The target was Polycomb complex protein BMI-1-A.

Target sequence: MSLLKMPLQQLNPHIMCVLCAGYLVDATTIIECLHSFCRSCIVKYLQSSHHCPVCDAEVHKTKPLLHIRPDRPLQDIVNKLVPGLVYDETQSPPGIRRKDRKRRHCSHR

Starting nanobody, numbered sequentially along the chain: QVQLQESGGGLVQAGGSLRLSCAASGHISSIFKMGWFRQAPGKEREFVGAIVWLVGVTSYADSVKDRFTISRDNAKNTVYLEMNNLKPEDTAVYYCAAHENASGVFRNSGTIDYWGQGTQVTVSS

Predicted structure:
Amino acid sequence: MSLLKMPLQQLNPHIMCVLCAGYLVDATTIIECLHSFCRSCIVKYLQSSHHCPVCDAEVHKTKPLLHIRPDRPLQDIVNKLVPGLVYDETQSPPGIRRKDRKRRHCSHR
Amino acid sequence: QVQLQESGGGLVQAGGSLRLSCAASGHISSIFKMGWFRQAPGKEREFVGAIVWLVGVTSYADSVKDRFTISRDNAKNTVYLEMNNLKPEDTAVYYCAAHENASGVFRNSGTIDYWGQGTQVTVSS
């Protein structure tokens, strides 16, 4: 099977957040191990753990939030591969109102 | 409760390959990670690799990285460990493991909620 015909299902492990089981929103990557998550998911997770949810590597002994970075290139890839995923919170023009309705992909209760 | 049943162990020559299976049954919707540990005689149980149950993302111990591959068959609720380029130091009892708590550190065997009974892998020189 050609790599040019790879189904989206084979890509899912690379473009999904393990914490919410949805596609990445505001993709955020742990610097030390390069695993990626939704920003809101990993920020919340690191309040109770200092280890990567995927590989268990220690993110940082005391300040794990300083060891994650936004991953814009990865988010751009996700947005192109999953056309219904419209998330551009960081690039919103002035005056765009927040929606009152719940989002679909990265939902934290 | 979750039950884990391993299969596929055996004797193999160095450089050879072997595939282990772990079938999960019971309340499997509660699982966050599944994976494999191994225990050589006289040593503590050590982490081999894990897969995040719902998403399929894997991670591995450095000693087996690039030689071992974990995969999942969603229809069978089964996790596989494909072991390639086997070495005598890979000889051990291999255990399937699962945990429910995402905040647990899977590599720490004390956080594991469910264990299989183990399957012997012996690699001859």
């Amino acid at each position: 099977m050609s790599l040019l015909k790879m189904p989206l299902q084979q890509l899912n492990p690379h473009i999904m957040c393990v914490l919410c089981a949805g596609y990445l929103v505001d993709a955020t990557t742990i610097i030390e191990c390069l695993h990626s998550f939704c920003r809101s998911c990993i920020v919340k997770y690191l309040q109770s753990s200092h280890h990567c949810p995927v590989c268990d590597a220690e993110v940082h002994k005391t300040k794990p939030l300083l060891h994650i970075r936004p991953d814009r290139p990865l988010q751009d890839i996700v947005n192109k591969l999953v056309p219904g995923l419209v998330y551009d919170e960081t690039q919103s023009p002035p005056g765009i109102r927040r929606k009152d309705r719940k989002r679909r992909h990265c939902s934290h209760r | 409760q979750v039950q884990l049943q391993e299969s596929g162990g055996g004797l193999v020559q160095a450089g050879g390959s072997l595939r282990l299976s772990c079938a999960a049954s019971g309340h499997i919707s509660s699982i966050f990670k599944m994976g494999w540990f191994r225990q050589a005689p006289g040593k503590e149980r050590e982490f081999v690799g894990a897969i995040v149950w719902l998403v399929g993302v894997t991670s591995y111990a450095d000693s087996v990285k690039d030689r071992f591959t974990i995969s999942r068959d969603n229809a069978k609720n089964t996790v596989y460990l494909e072991m390639n380029n086997l070495k005598p130091e890979d000889t051990a009892v291999y255990y399937c493991a699962a945990h429910e708590n995402a905040s647990g550190v899977f590599r720490n065997s004390g956080t594991i909620d469910y264990w299989g009974q183990g399957t012997q892998v012996t690699v001859s020189s």

All structures and binding effects were evaluated by computer, so they are predictions rather than measurements.

## Design 1: position 57

The thing to know about p.Val57Thr is that it left the predicted interaction with the target about the same. In the binder's CDR2 loop, Val57 had rested against the target's Pro13, Val18 and Val54. Threonine, similar in shape but bearing a hydroxyl, kept the Val54 contact and exchanged the rest for a hydrogen bond to the Pro13 backbone. That was apparently an even trade, and the starting nanobody remained the working design.

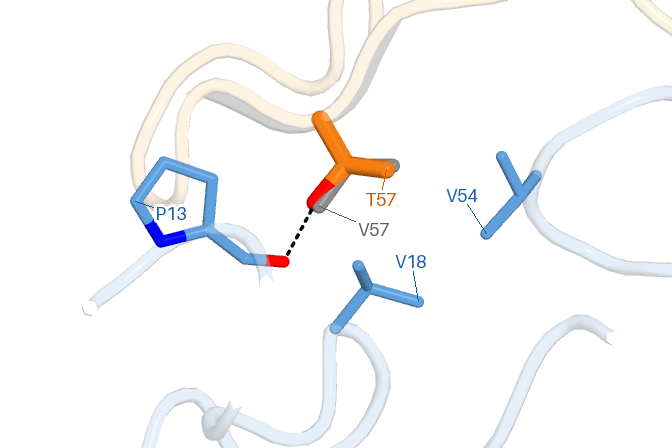
The binder's p.Val57Thr beside target Pro13, Val18 and Val54, with the old side chain gray, the new one orange and target residues blue. The close-ups each come from a single predicted structure, whose polar contacts are dashed; the description keeps to bonds found in a majority of the models.

## Design 2: positions 32, 57 and 59

Carrying p.Phe32Met + p.Val57Thr + p.Ser59Arg, the binder was predicted to be far weaker than the working design. No reliable pose emerged. Previously, Phe32 in CDR1 had leaned on target Val18, while Ser59 in CDR2 had hydrogen-bonded to the target's Val54 backbone and touched Val54 and Cys55. Since Thr57 alone was tolerated, suspicion fell on losing the aromatic ring, crowding the serine's place with arginine, or both.

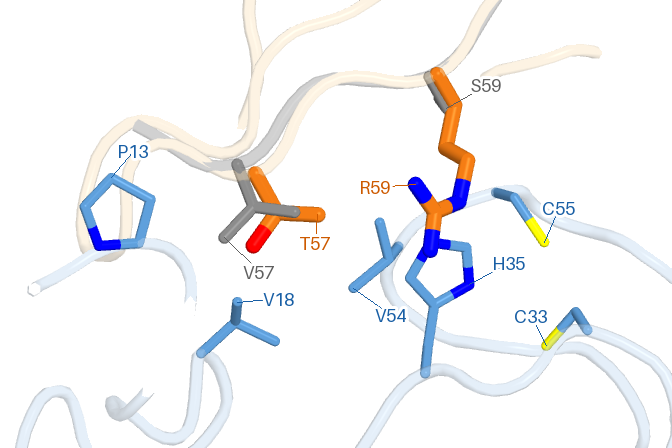
Mutations p.Ser59Arg and p.Val57Thr laid onto the earlier pose, near target Pro13, Val18, Val54 and Cys55.

## Design 3: positions 32 and 59

The mutant p.Phe32Ser + p.Ser59Asp was classified, by prediction, as strongly affinity-reducing. It could not be placed on the target with confidence. A small polar serine would cover target Val18 poorly, and aspartate put a charge where Ser59 had bonded to the target's backbone. Their effects could not be separated, and both were dropped.

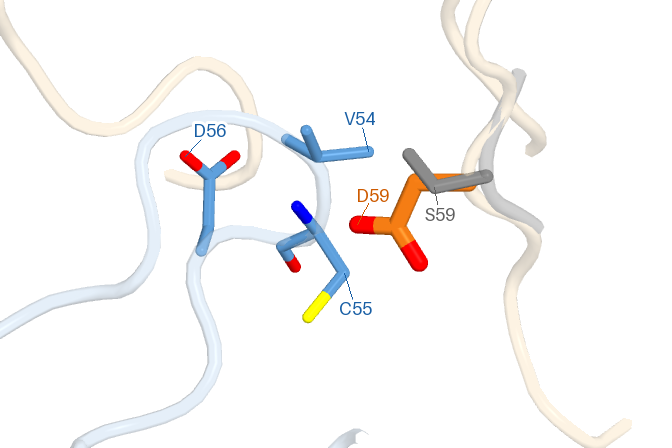
Mutation p.Ser59Asp laid onto the earlier pose, beside target Val54, Cys55 and Asp56.

## Design 4: positions 59, 106 and 107

What mattered about p.Ser59Arg + p.Phe106Val + p.Arg107Ile was that it greatly weakened the modelled interaction. The binding position became uncertain. In CDR3, the backbones of Phe106 and Arg107 had hydrogen-bonded to target Asp56, and Arg107 had also bonded to the Cys55 backbone. Isoleucine has no side-chain hydrogen-bond donor, and adjacent beta-branched residues might have reshaped the loop, though Arg59 could also have been responsible.

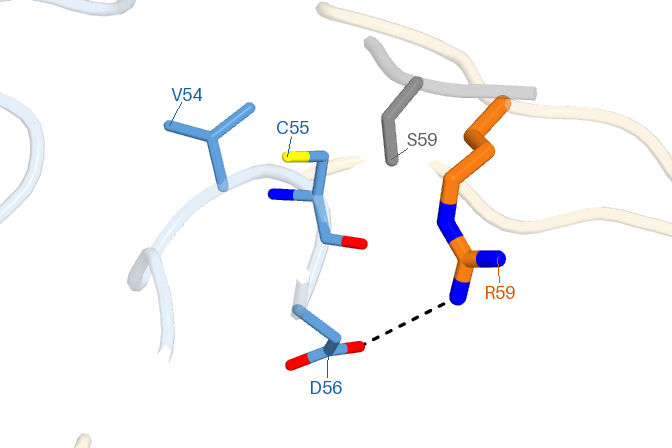
Mutation p.Ser59Arg beside target Val54, Cys55 and Asp56.

## Design 5: position 33

With p.Lys33Arg, the binder was expected to bind far more weakly than the working design. Lys33 in CDR1 had hydrogen-bonded to the backbones of target Pro53 and Val54, lain against Val54 and formed a salt bridge with Asp56. Arginine preserved the charge, yet gave no dependable pose. This single mutation suggested that lysine's compact tip fitted where a broad, flat guanidinium group did not, so Lys33 stayed.

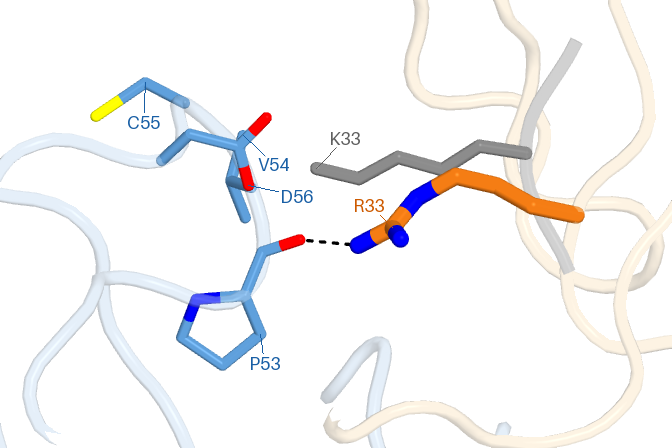
Mutation p.Lys33Arg among target Pro53, Val54, Cys55 and Asp56.

## Design 6: position 54

For p.Leu54Arg, the computed classification was affinity-enhancing. The binder's Leu54, in CDR2, had made no consistent contact, whereas arginine settled against target Ala21. Over in CDR3, Ser103 gained a hydrogen bond to target Ser48. Arginine may have suited this edge of the interface because its long stem can touch a small hydrophobic residue while its charge stays in water. This became the working design.

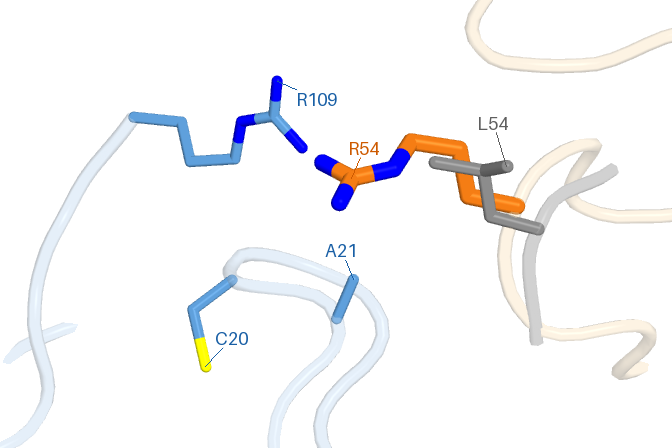
Mutation p.Leu54Arg near target Cys20, Ala21 and Arg109.

## Design 7: position 105

The point about p.Val105Arg was that it left predicted binding essentially unchanged. Both side chains at this CDR3 position lay against the target's His51 and Asp56. A positive charge near aspartate might look attractive, but no salt bridge appeared, and the working design kept its valine.

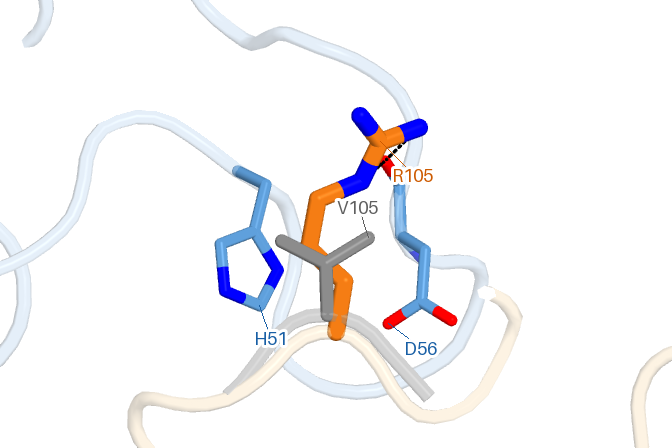
Mutation p.Val105Arg against target His51 and Asp56.

## Design 8: positions 59 and 107

Bearing p.Ser59Tyr + p.Arg107Gly, the binder was probably much weaker than the working design, according to the prediction. It found no convincing pose. Tyrosine added bulk where serine had fitted beside target Val54 and Cys55, while glycine removed the side chain that had lain along target Asp56. Either could have unsettled this patch, and neither was kept.

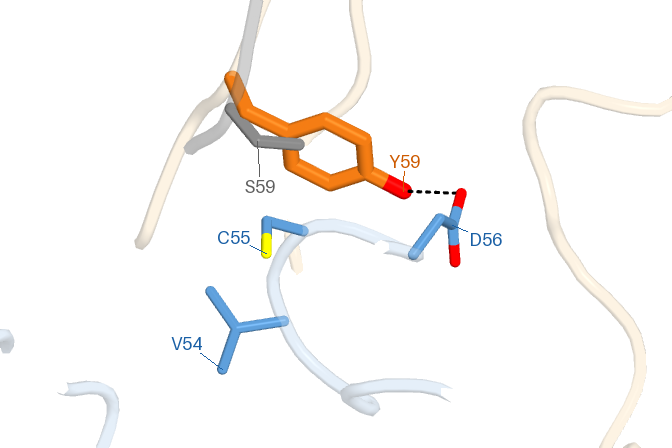
Mutation p.Ser59Tyr beside target Val54, Cys55 and Asp56.

## Design 9: positions 59 and 105

The mutant p.Ser59Asp + p.Val105Arg fell into the predicted affinity-enhancing class. Asp59 still touched target Cys55 but lacked serine's hydrogen bond to the Val54 backbone. Arg105 kept valine's partners, target His51 and Asp56, and the binder's Ser103 lost its bond to target Ser48. These contacts did not explain the gain. Because Arg105 alone had been neutral, Asp59 seemed to matter, by itself or together with the arginine. Both entered the working design.

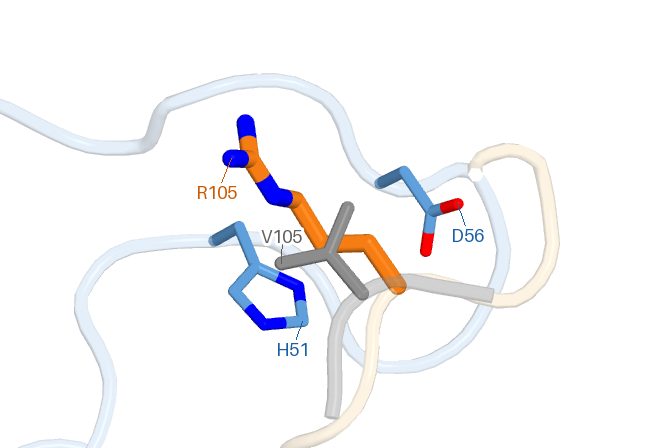
Mutation p.Val105Arg with target His51 and Asp56.

## Design 10: positions 59 and 102

The thing to know about p.Asp59Glu + p.Ala102Val is that it sharply weakened the predicted interaction. Glutamate, like aspartate, touched target Cys55. In CDR3, the backbone of Ala102 had hydrogen-bonded to Tyr45 on a target helix, whereas Val102 only rested against that residue. Losing the bond was a plausible cost, but the longer acid at 59 could have contributed, and both were discarded.

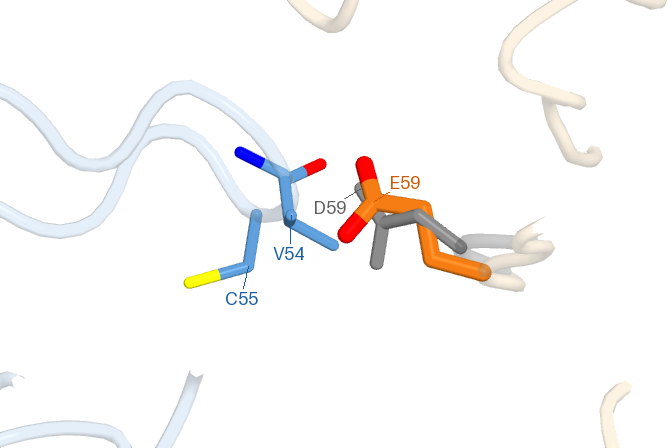
Mutation p.Asp59Glu beside target Val54 and Cys55.

## Design 11: positions 57, 102 and 104

Carrying p.Val57Thr + p.Ala102Pro + p.Gly104Arg, the binder was predicted to be stronger than the working design. Thr57 again traded hydrophobic contact for a bond to the target's Pro13 backbone. Pro102 preserved the backbone hydrogen bond to target Tyr45, and Ser103 regained its bond to target Ser48. Gly104 had only grazed target Asp56, and Arg104 found no lasting partner. Proline may have steadied CDR3, but no mutation could be credited individually. All three were carried forward.

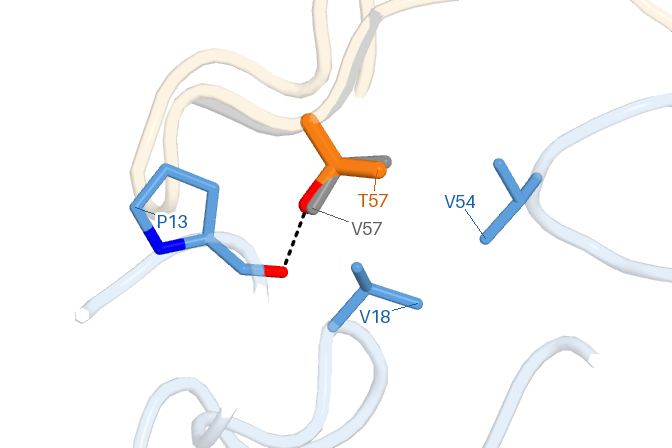
Mutation p.Val57Thr with target Pro13, Val18 and Val54.

## Design 12: positions 56 and 106

For p.Gly56Thr + p.Phe106Thr, the modelled verdict was strongly affinity-reducing. Thr56 in CDR2 merely brushed target Pro13, as glycine had. Thr106 retained the backbone bond to target Asp56 and added one from its hydroxyl, and Thr57 picked up contact with target Val18. However, the binder's Lys33 lost its salt bridge to Asp56. The contacts did not clearly account for so large a drop; perhaps glycine's flexibility or phenylalanine's bulk had supported the loops. Both original residues stayed.

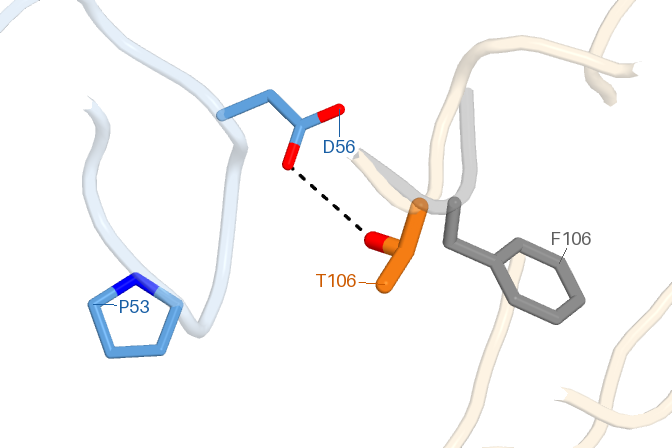
Mutation p.Phe106Thr near target Pro53 and Asp56.

## Design 13: positions 103 and 111

What stood out about p.Ser103Val + p.Thr111Leu was that it strengthened the computed interaction. Val103 gave up serine's hydrogen bond to target Ser48 and nestled against Tyr45, Ser48 and Ser49, while neighboring Pro102 also closed onto Tyr45. Position 111, later in CDR3, made no sustained contact before or after. Broader packing on the helix was a reasonable explanation, although an indirect effect of Leu111 remained possible. The Lys33 salt bridge to target Asp56 vanished here too, so it appeared dispensable. This became the working design.

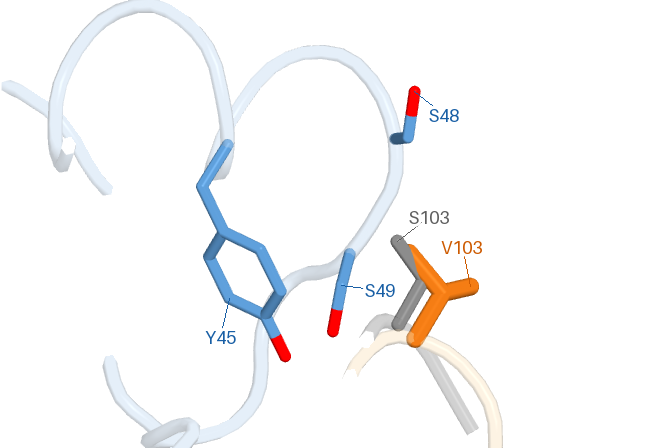
Mutation p.Ser103Val against target Tyr45, Ser48 and Ser49.

## Design 14: positions 32, 56 and 58

With p.Phe32Val + p.Gly56Tyr + p.Thr58Ser, the binder was expected to be much weaker than the working design. No trustworthy pose was obtained. The binder's Gly56 and Thr58 had only skimmed target Pro13 and Val54, respectively. Valine may have been too short to replace Phe32 on target Val18, or tyrosine may have distorted CDR2. None of the mutations was retained.

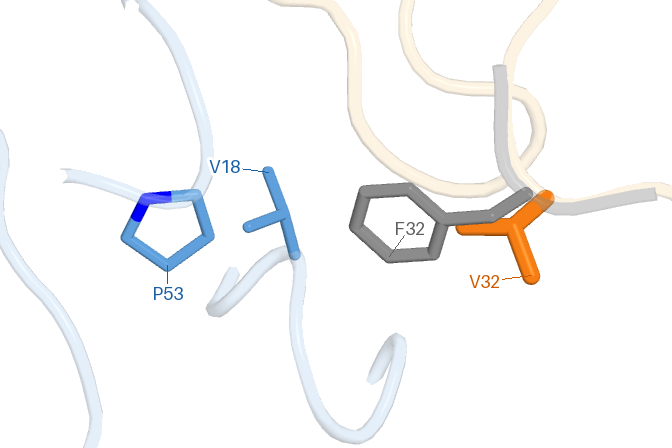
Mutation p.Phe32Val laid onto the earlier pose, near target Val18 and Pro53.

## Design 15: position 54

The reversion p.Arg54Leu was classified as affinity-reducing in the prediction. This time leucine touched target Ala21 just as arginine did, so that contact alone could not explain the difference. The preference for arginine had now appeared in two backgrounds, perhaps reflecting its length or its ease in water, and Arg54 stayed.

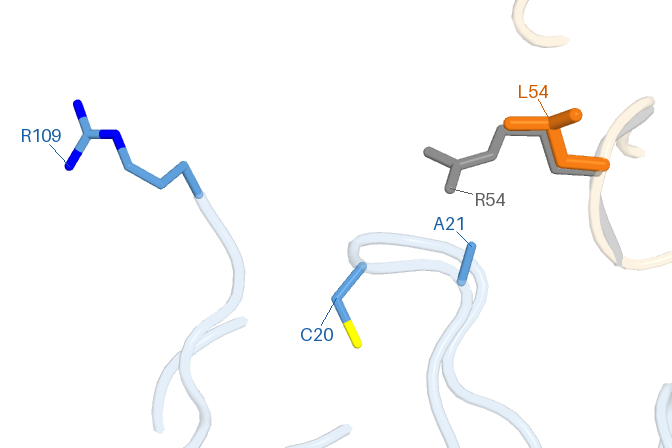
Mutation p.Arg54Leu near target Cys20, Ala21 and Arg109.

## Design 16: positions 32 and 106

The point about p.Phe32Met + p.Phe106Gly was that it severely weakened the predicted interaction. The binder had no well-defined placement. Flexible methionine may have been a poor substitute for the ring on target Val18, and glycine may have loosened the backbone that bonded to target Asp56. The working design kept both phenylalanines.

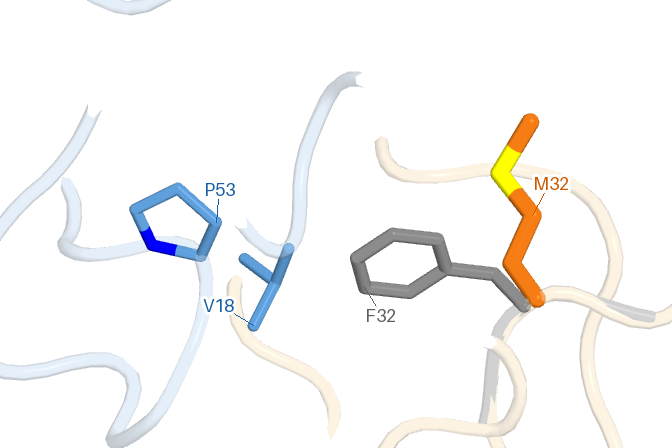
Mutation p.Phe32Met laid onto the earlier pose, near target Val18 and Pro53.

## Design 17: positions 32 and 59

Bearing p.Phe32Tyr + p.Asp59Tyr, the binder was modelled as far weaker than the working design. Tyr32 kept target Val18 and added a hydrogen bond to the Pro53 backbone, while Tyr59 extended from target Cys55 to Asp56. The pose shifted, and the binder's Arg105 and Arg107 formed salt bridges with Asp56. But Lys33 lost both its bond to and its packing against target Val54, and the binder's Val55 left target Met16. The new contacts apparently did not repay the disturbance, and the pair was dropped.

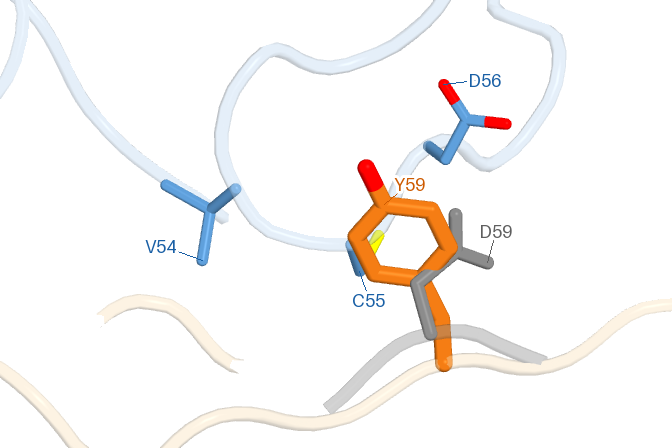
Mutation p.Asp59Tyr beside target Val54, Cys55 and Asp56, with the old binder laid onto the new pose.

## Design 18: positions 52, 105 and 106

The mutant p.Val52Ile + p.Arg105Leu + p.Phe106Asp was predicted to be strongly affinity-reducing. Its pose could not be established. Isoleucine enlarged a CDR2 residue already touching target Val18, leucine replaced the arginine against target His51 and Asp56, and Asp106 brought a negative charge near Asp56. Crowding and repulsion were both plausible, and the working design was left unchanged.

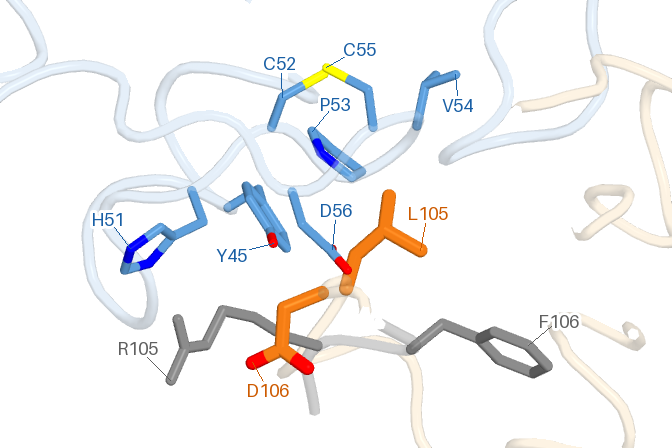
Mutations p.Arg105Leu and p.Phe106Asp laid onto the earlier pose, near target Tyr45, His51, Pro53 and Asp56.

## What the target favored

The best overall was design 13, which carried p.Leu54Arg + p.Val57Thr + p.Ser59Asp + p.Ala102Pro + p.Ser103Val + p.Gly104Arg + p.Val105Arg + p.Thr111Leu. It was predicted to bind far better than the starting nanobody, with a confidently modelled interface.

Final sequence: QVQLQESGGGLVQAGGSLRLSCAASGHISSIFKMGWFRQAPGKEREFVGAIVWRVGTTDYADSVKDRFTISRDNAKNTVYLEMNNLKPEDTAVYYCAAHENPVRRFRNSGLIDYWGQGTQVTVSS

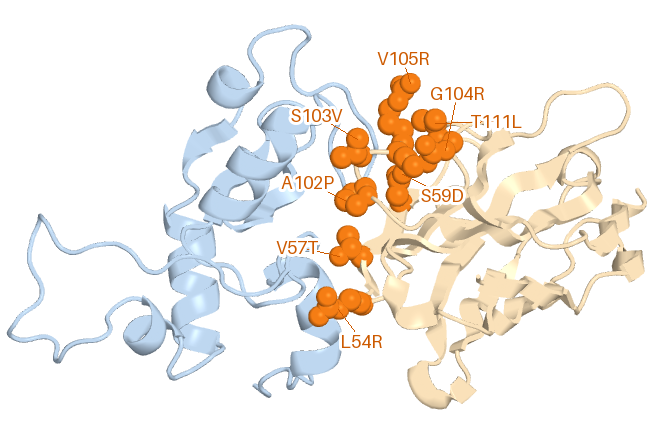
The final complex, with the target pale blue, the binder pale orange and side chains that differ from the start as orange spheres.

The predictions favored hydrophobic cover for the target's loop from Met16 to Ala21, supplied by the binder's Phe32, Val52 and Val55, with Arg54 at the edge. Along the target's Pro53 to Asp56, they favored well-placed hydrogen bonds from Lys33, Arg107 and the Phe106 backbone, with a short side chain at 59, where aspartate did well alongside Arg105. At the target's Tyr45 helix, the favored arrangement kept the backbone bond from binder position 102 and packed compact nonpolar residues, Pro102 and Val103, against the surface. Binder positions 57 and 105 were more forgiving, accepting valine or threonine and valine or arginine, respectively.

The clearest thing to avoid was arginine in place of Lys33. Every design that replaced Phe32, Gly56, Phe106 or Arg107, or put anything larger than aspartate at 59, also fared far worse, although those mutations always came in combination. Extra hydrogen bonds or salt bridges to target Asp56 were no guarantee of improvement; the predictions favored keeping the existing fit around target Val18 and Val54 and building at its edges.